Fitting an antibody to a fungal redoxin surface

The site on this redoxin domain-containing protein from Tilletia posed a mixed chemical problem. Hydrophobic side chains, which favor burial, lay beside hydroxyls, amides and carboxylates, which need new partners when they lose their water. Every binding outcome here, like every structure, was computed rather than measured.

The target sequence was: MSAINKLKSAIHPTIKEGSPFSPKPLLKENDPANANVSLENPTQGTIVVLGVPGAFSSTCSNQVPGYIEHAEQLKAKGVQNVYVVAINDVFVTKAWAEKLGADKTGGFVRILADDTGKFTQSLGLDFDATGLLGSHRPKRYAAIVSAGILKKLVVEEDPTQVQFTGAASVLSHL

The starting antibody Fv was: VH: EVQLVESGGGLVQPGGSLRLSCAASGFNFKYSGMSWVRQAPGKGLEWVSVIQGNGNANYADSVKGRFTISRHNSKNTLYLQMNSLRAEDTAVYYCARGSNVLDVWGQGTTVTVSS VL: DIVMTQSPSFLSASVGDRVTITCRASQGIYIFLAWYQQKPGKAPKLLIYAASKLQSGVPSRFSGSGSGTEFTLTISSLQPEDFATYYCQQYDFNGITTFGQGTKLEIK

The predicted pose of the binder on its target:
Amino acid sequence: MSAINKLKSAIHPTIKEGSPFSPKPLLKENDPANANVSLENPTQGTIVVLGVPGAFSSTCSNQVPGYIEHAEQLKAKGVQNVYVVAINDVFVTKAWAEKLGADKTGGFVRILADDTGKFTQSLGLDFDATGLLGSHRPKRYAAIVSAGILKKLVVEEDPTQVQFTGAASVLSHL
Amino acid sequence: EVQLVESGGGLVQPGGSLRLSCAASGFNFKYSGMSWVRQAPGKGLEWVSVIQGNGNANYADSVKGRFTISRHNSKNTLYLQMNSLRAEDTAVYYCARGSNVLDVWGQGTTVTVSS
Amino acid sequence: DIVMTQSPSFLSASVGDRVTITCRASQGIYIFLAWYQQKPGKAPKLLIYAASKLQSGVPSRFSGSGSGTEFTLTISSLQPEDFATYYCQQYDFNGITTFGQGTKLEIK
């Protein structure tokens, strides 16, 4: 293992398929005073966790509606929730959820603020977007978690693209 | 066998209008972003405009307010409406698949703006 | 606005040479850089995306490297069909993009 790869592994290694999915950092939804959304102990069913580089960006705003459109197919495959994680504050993620109609899905698609970036960092799934976006951001990923175990992790090699992390692609893994 | 074929180029006077078309085939058009890129004679590539599958569009500053990108998803066709044309708009106009990385290009159509 | 500056603008080389073309961004763009080849009278062709990923069907003598602000395209052993103009392209999450001014590669 190269010195750079060894250092990355020692700080925050990327989570691996087959491992427990138990990130400890909390996420915010709708209210900055309520940092109470936890994915540390996921349900016994299946959830999908999406990392996106930025709320309101065109690529992210084209990807997420696909999950709203495919909600019944995802539920039929046993998905209880789709959680979209962005490194933005909760005012941004709330406004974005309203613009996309995620707030009208009865809680099926939830857009969550990782305002500190610690949730994403704990998974080893951030990248340095400082020059373009002002901070580290989530890579574009889709994680399928069943009974608290990471069953499938798909990460876009280019975070600006949706080649493998769209709803249709995630459905093919379910 | 992905193909993009531009048409609608020609000679037009300054201040005139022209509409370019790009016929797309061999892929699911409605899920792809599409772009126009132009190249003036003897010059480099210049991005003109992009349209996402959902219709969101962006434009280069040099064409904002004069050009309108649009798409007809059921006809697999991309358009560029060019108004208030100027001599500096003279170029080969390429249609390209993609909103960021442009992985398929058409052959281009030539627009000449001259009195 | 992000400015992309290629160097050199013009390069003369012989078949079999190793050729390097550089592209500098005016601010950090992570790996969001593509390289295109254009032959006279033809449309551009994508060679490299994400700074280093080789597009399908592109010969392995082409490679890309870099991140942040400095990027290189390398042709490990120049072939006759490689004489062309090369462009770098910065891209982002909204489809707004900027091309470098181009590097014309001619046979010596």
């Amino acid at each position: 293992m190269s010195a750079i790869n060894k250092l990355k592994s020692a700080i925050h290694p990327t989570i691996k398929e087959g491992s427990p999915f138990s990130p400890k950092p909390l996420l915010k939804e709708n209210d900055p005073a309520n940092a109470n959304v936890s994915l540390e102990n996921p349900t016994q069913g299946t959830i999908v966790v999406l990392g996106v580089p930025g709320a309101f960006s065109s690529t992210c705003s084209n990807q997420v509606p696909g999950y709203i459109e495919h909600a019944e197919q995802l539920k039929a495959k046993g998905v209880q929730n789709v959680y979209v994680v962005a490194i933005n504050d909760v005012f941004v993620t709330k406004a974005w959820a309203e613009k996309l109609g995620a707030d009208k899905t009865g809680g099926f698609v939830r857009i969550l603020a990782d305002d500190t970036g610690k949730f994403t960092q704990s998974l080893g799934l951030d990248f340095d977007a400082t020059g373009l976006l002002g901070s580290h951001r989530p890579k574009r990923y889709a994680a399928i978690v069943s009974a608290g175990i990471l069953k499938k992790l798909v990460v876009e090699e280019d975070p600006t693209q949706v080649q493998f992390t769209g709803a249709a692609s995630v459905l093919s893994h379910l | 066998e992905v193909q993009l074929v531009e048409s609608g180029g020609g000679l037009v006077q300054p201040g005139g209008s022209l509409r370019l078309s790009c016929a797309a085939s061999g892929f699911n058009f409605k899920y792809s972003g599409m772009s126009w890129v132009r190249q003036a004679p003897g010059k480099g590539l210049e991005w003109v405009s992009v349209i996402q599958g959902n219709g969101n569009a962006n434009y280069a500053d040099s064409v904002k307010g004069r050009f309108t990108i649009s798409r007809h998803n059921s006809k697999n066709t991309l358009y560029l409406q060019m108004n208030s044309l100027r001599a500096e708009d003279t170029a080969v106009y390429y249609c390209a698949r993609g909103s960021n990385v442009l992985d398929v290009w058409g052959q281009g159509t030539t627009v000449t703006v001259s009195s | 606005d992000i400015v992309m500056t290629q160097s050199p603008s013009f390069l003369s080389a012989s078949v079999g040479d190793r050729v390097t073309i550089t592209c500098r961004a005016s601010q950090g763009i992570y790996i969001f850089l593509a390289w295109y080849q254009q032959k006279p009278g033809k449309a551009p062709k994508l060679l490299i995306y994400a700074a280093s990923k080789l597009q399908s069907g592109v010969p392995s003598r082409f490679s890309g490297s870099g991140s942040g602000t400095e990027f290189t395209l390398t042709i490990s052993s120049l072939q006759p069909e490689d004489f062309a103009t090369y462009y770098c392209q910065q891209y982002d999450f909204n489809g707004i993009t900027t091309f470098g001014q181009g590097t014309k590669l001619e046979i010596k």

Binder residues carry H: or L: for the heavy or light chain, target residues have no prefix, and numbering is sequential along each chain. Each design was compared with the baseline, the best design up to that point.

The first swap was L:I29L, in CDR-L1, where isoleucine packed against L132. The predicted verdict was neutral, and the baseline stood. Leucine only grazed L132, which suggested that this contact contributed little.

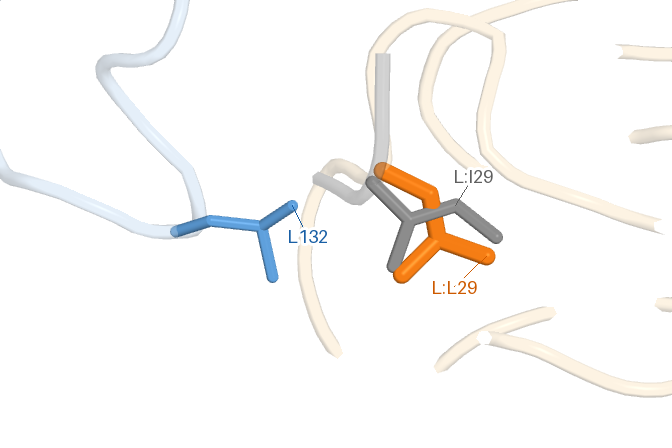
L:I29L beside L132, with the old side chain gray, the new one orange and target residues blue. In every panel, a dashed line is a polar contact in that particular model; the description keeps to bonds found in a majority of the models.

L:F32Y changed a CDR-L1 ring that lay against F127, L132, D158, P159 and T160. The variant behaved in the model as a severely compromised binder. It could not be placed reliably on the target. The added hydroxyl may have lacked room or a partner in this partly hydrophobic patch.

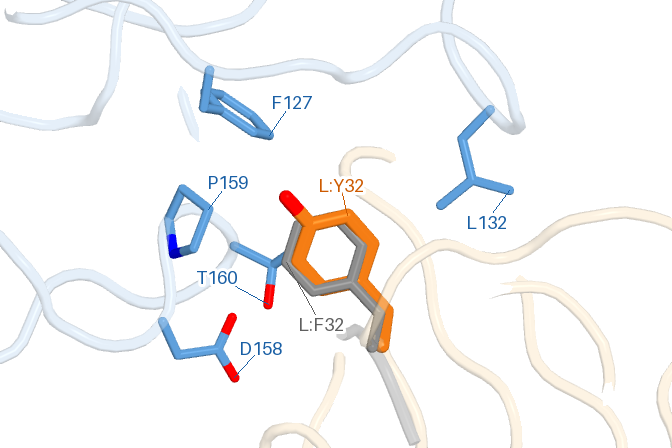
L:F32Y with F127, L132, D158, P159 and T160.

In CDR-L3, L:F93V replaced a ring that contacted P53, L133, P159 and T160, on a residue whose backbone hydrogen-bonded to T59. This swap was predicted to impair binding greatly, and no dependable pose emerged. Valine is hydrophobic too, but was probably too short to fill the same space.

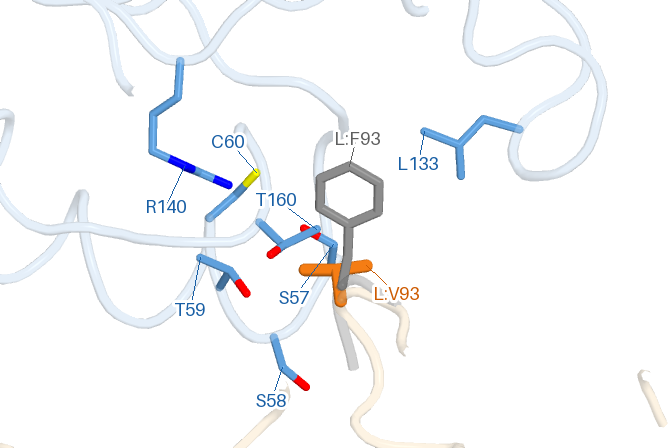
L:F93V laid onto the earlier design's pose, with S57, S58, T59, C60, L133, R140 and T160.

H:N54R, in CDR-H2, replaced an asparagine that hydrogen-bonded to N62. Its effect was to strengthen predicted binding, and it entered the baseline. Arginine packed along N62 and P65, formed backbone-mediated hydrogen bonds with N62 and made a salt bridge to E69. Its length and positive charge likely opened up this stretch of helix, outweighing some contacts that H:Q52 and L:N94 lost with S58.

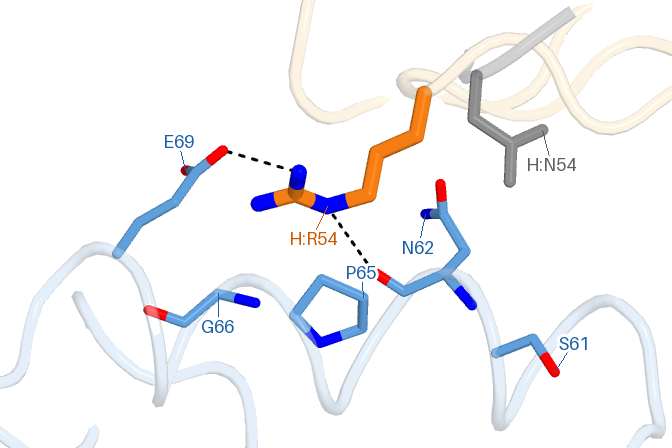
H:N54R with S61, N62, P65, G66 and E69.

Next came H:N100S, in CDR-H3, where asparagine now only brushed T59, T160 and Q161. Predicted binding went up, and the swap was kept. Serine hydrogen-bonded to T160, perhaps because its shorter side chain placed a polar group at a better distance.

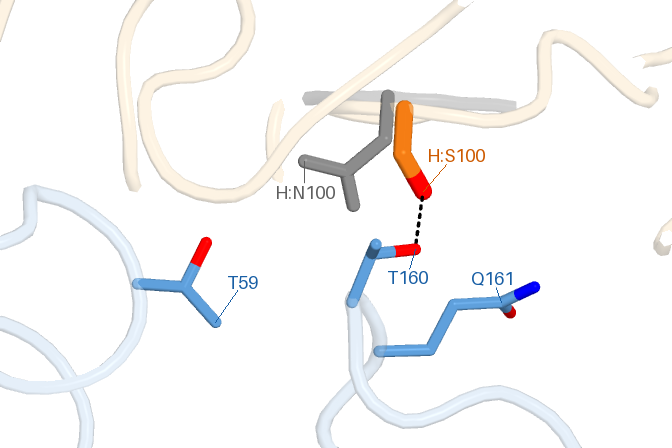
H:N100S with T59, T160 and Q161.

H:S32A altered a CDR-H1 serine that had no lasting contact with the target. It produced essentially no change in computed binding and was not retained. Alanine also stayed clear of the target, so the hydroxyl appeared dispensable.

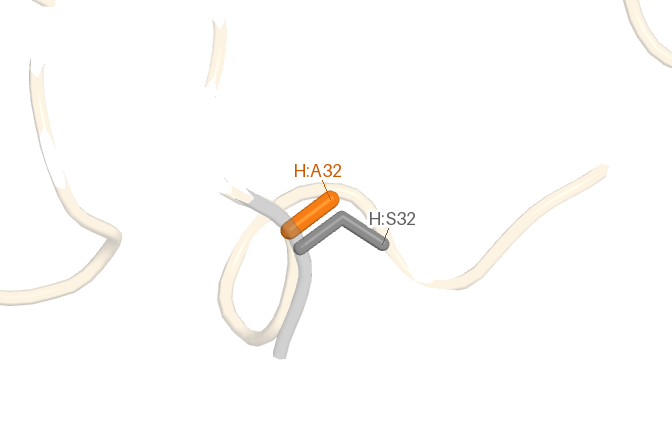
H:S32A, with no target residue near enough to draw.

One design paired L:D92N and L:N94G in CDR-L3. The aspartate skimmed T160, while the asparagine packed on S58 and hydrogen-bonded to its backbone. The predicted verdict was a gain, and both swaps joined the baseline. L:N92 lightly touched L132 and T160, and the backbone of L:G94 hydrogen-bonded to T59. Glycine may have let the loop settle closer, and removing a negative charge may have helped near an acidic target loop, but neither swap was tested alone.

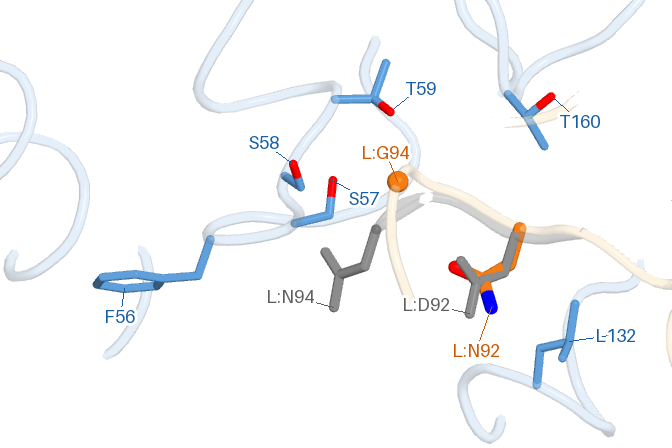
L:D92N and L:N94G with F56, S57, S58, T59, L132 and T160.

L:F93Y added a hydroxyl to the ring that now met P53, F127, L133, P159 and T160, with backbone hydrogen bonds to S58 and T59. The variant was modelled as a far poorer binder, with no trustworthy placement. The pocket probably could not accommodate a longer ring with a polar tip.

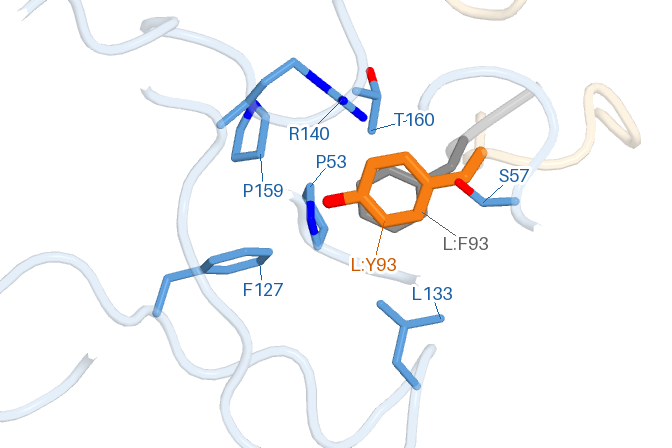
L:F93Y with P53, S57, F127, L133, R140, P159 and T160.

L:F93S exchanged the same ring, with the same contacts, for a small polar side chain. This was predicted to impair binding severely, and the pose was again uncertain. Together with valine and tyrosine, serine suggested that the pocket needed both the size and the nonpolar character of phenylalanine.

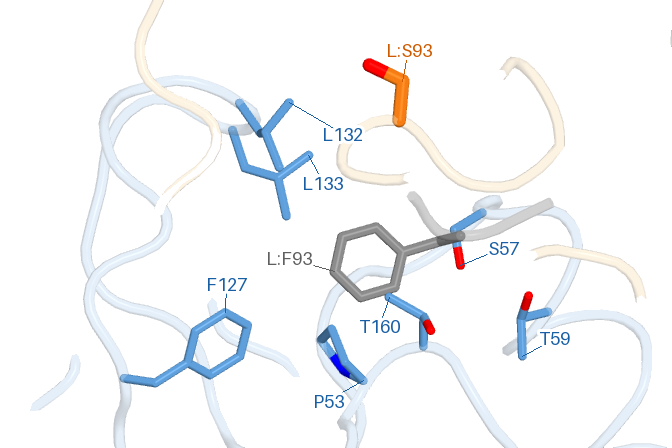
L:F93S laid onto the earlier design's pose, with P53, S57, T59, F127, L132, L133 and T160.

L:N92F put a ring where asparagine had slight contact with L132 and T160. It weakened predicted binding sharply. The ring barely reached T160, and although L:I29 gained packing on L132, L:F93 lost its L133 contact and its backbone bond to S58, and L:K53 no longer packed on E157. The extra bulk may have shifted the neighboring L:F93 in its pocket.

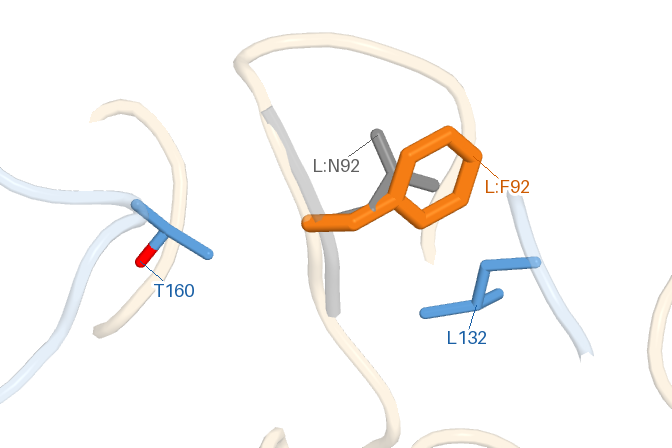
L:N92F with L132 and T160.

In CDR-H2, H:Q52R replaced a glutamine that hydrogen-bonded to S58 and T59 and packed on S58 and N62. Expected binding went far down, and the model found no convincing arrangement. Unlike H:R54, this arginine replaced a residue whose partners were all neutral, so its length and charge were probably hard to accommodate.

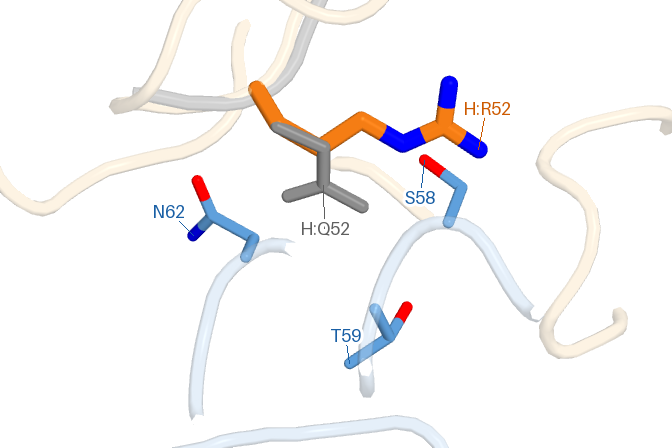
H:Q52R laid onto the earlier design's pose, with S58, T59 and N62.

Another design combined L:F32I and L:Y91E. The phenylalanine covered F127, L132, D158, P159 and T160, while the CDR-L3 tyrosine hydrogen-bonded to D158 and packed on D158 and T160. The pair produced a large loss in predicted binding. Isoleucine kept only P159 and T160, and glutamate scarcely touched T160. Small packing gains elsewhere came with lost hydrogen bonds to T59. Reduced aromatic coverage and a carboxylate near D158 were both plausible causes, which this design could not separate.

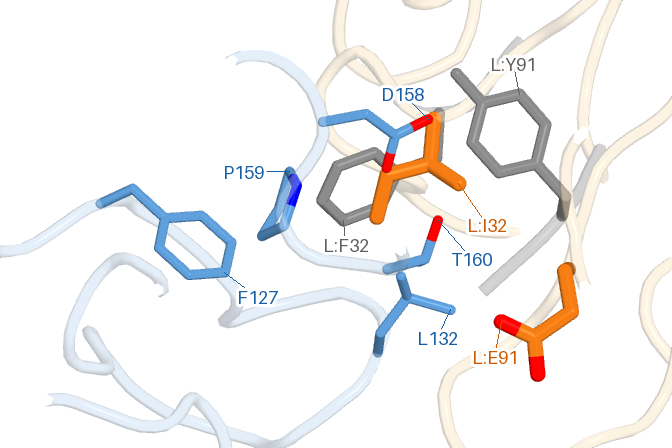
L:F32I and L:Y91E with F127, L132, D158, P159 and T160.

H:R54T changed the arginine that engaged N62, P65 and E69. The predicted verdict was a heavy loss. Threonine made only glancing contact with N62, and the H:Q52 bond to T59 and the L:F93 backbone bond to S58 also disappeared. A short, neutral side chain apparently could not span the helix to E69.

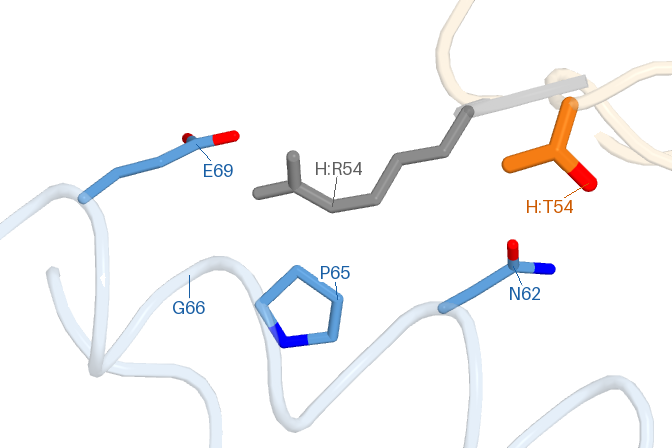
H:R54T with N62, P65, G66 and E69.

H:Q52N and H:R54V together changed the glutamine contacting S58, T59 and N62 and the arginine contacting N62, P65 and E69. The variant behaved as a much weaker binder in the prediction. Asparagine hydrogen-bonded only to S58, and valine just brushed S61 and N62. H:Y31 gained a backbone bond to N62, while L:F93 lost one to T59. Losing arginine might have sufficed, given the threonine result, so the cost of H:Q52N remained unknown.

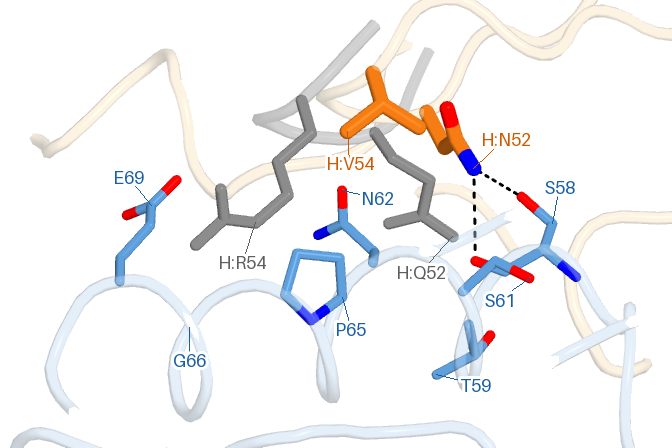
H:Q52N and H:R54V with S58, T59, S61, N62, P65, G66 and E69.

The best design overall carried H:N54R, H:N100S, L:D92N and L:N94G. It was predicted to bind far better than the start, with a confidently modelled interface.

Its sequence was: VH: EVQLVESGGGLVQPGGSLRLSCAASGFNFKYSGMSWVRQAPGKGLEWVSVIQGRGNANYADSVKGRFTISRHNSKNTLYLQMNSLRAEDTAVYYCARGSSVLDVWGQGTTVTVSS VL: DIVMTQSPSFLSASVGDRVTITCRASQGIYIFLAWYQQKPGKAPKLLIYAASKLQSGVPSRFSGSGSGTEFTLTISSLQPEDFATYYCQQYNFGGITTFGQGTKLEIK

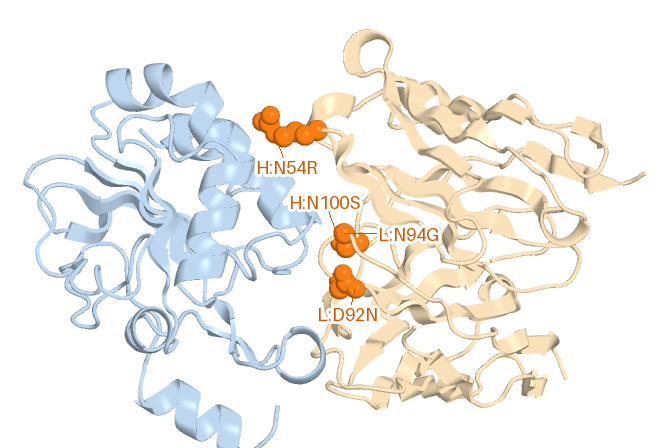
The final complex, with the target pale blue, the binder pale orange and side chains differing from the start as orange spheres.

For this target, the predictions favored phenylalanine at L:93, among P53, F127, L133, P159 and T160, and at L:32, against F127, L132 and the D158 to T160 loop. Around these rings they favored well-matched polar partners: a long, positive arginine at H:54 for N62, P65 and E69, glutamine at H:52 for S58 and T59, and a small serine at H:100 for T160. L:N92 and L:G94 were favored as a pair. L:Y91 bonded to D158, and L:K53 and L:Y49 engaged E157, though none was tested alone.

The predictions argued against adding a hydroxyl to either central ring, shrinking L:F93 or H:R54, putting a bulky ring at L:92 or arginine at H:52, and combining L:F32I with L:Y91E. Conservative swaps at L:29 and H:32 made little predicted difference.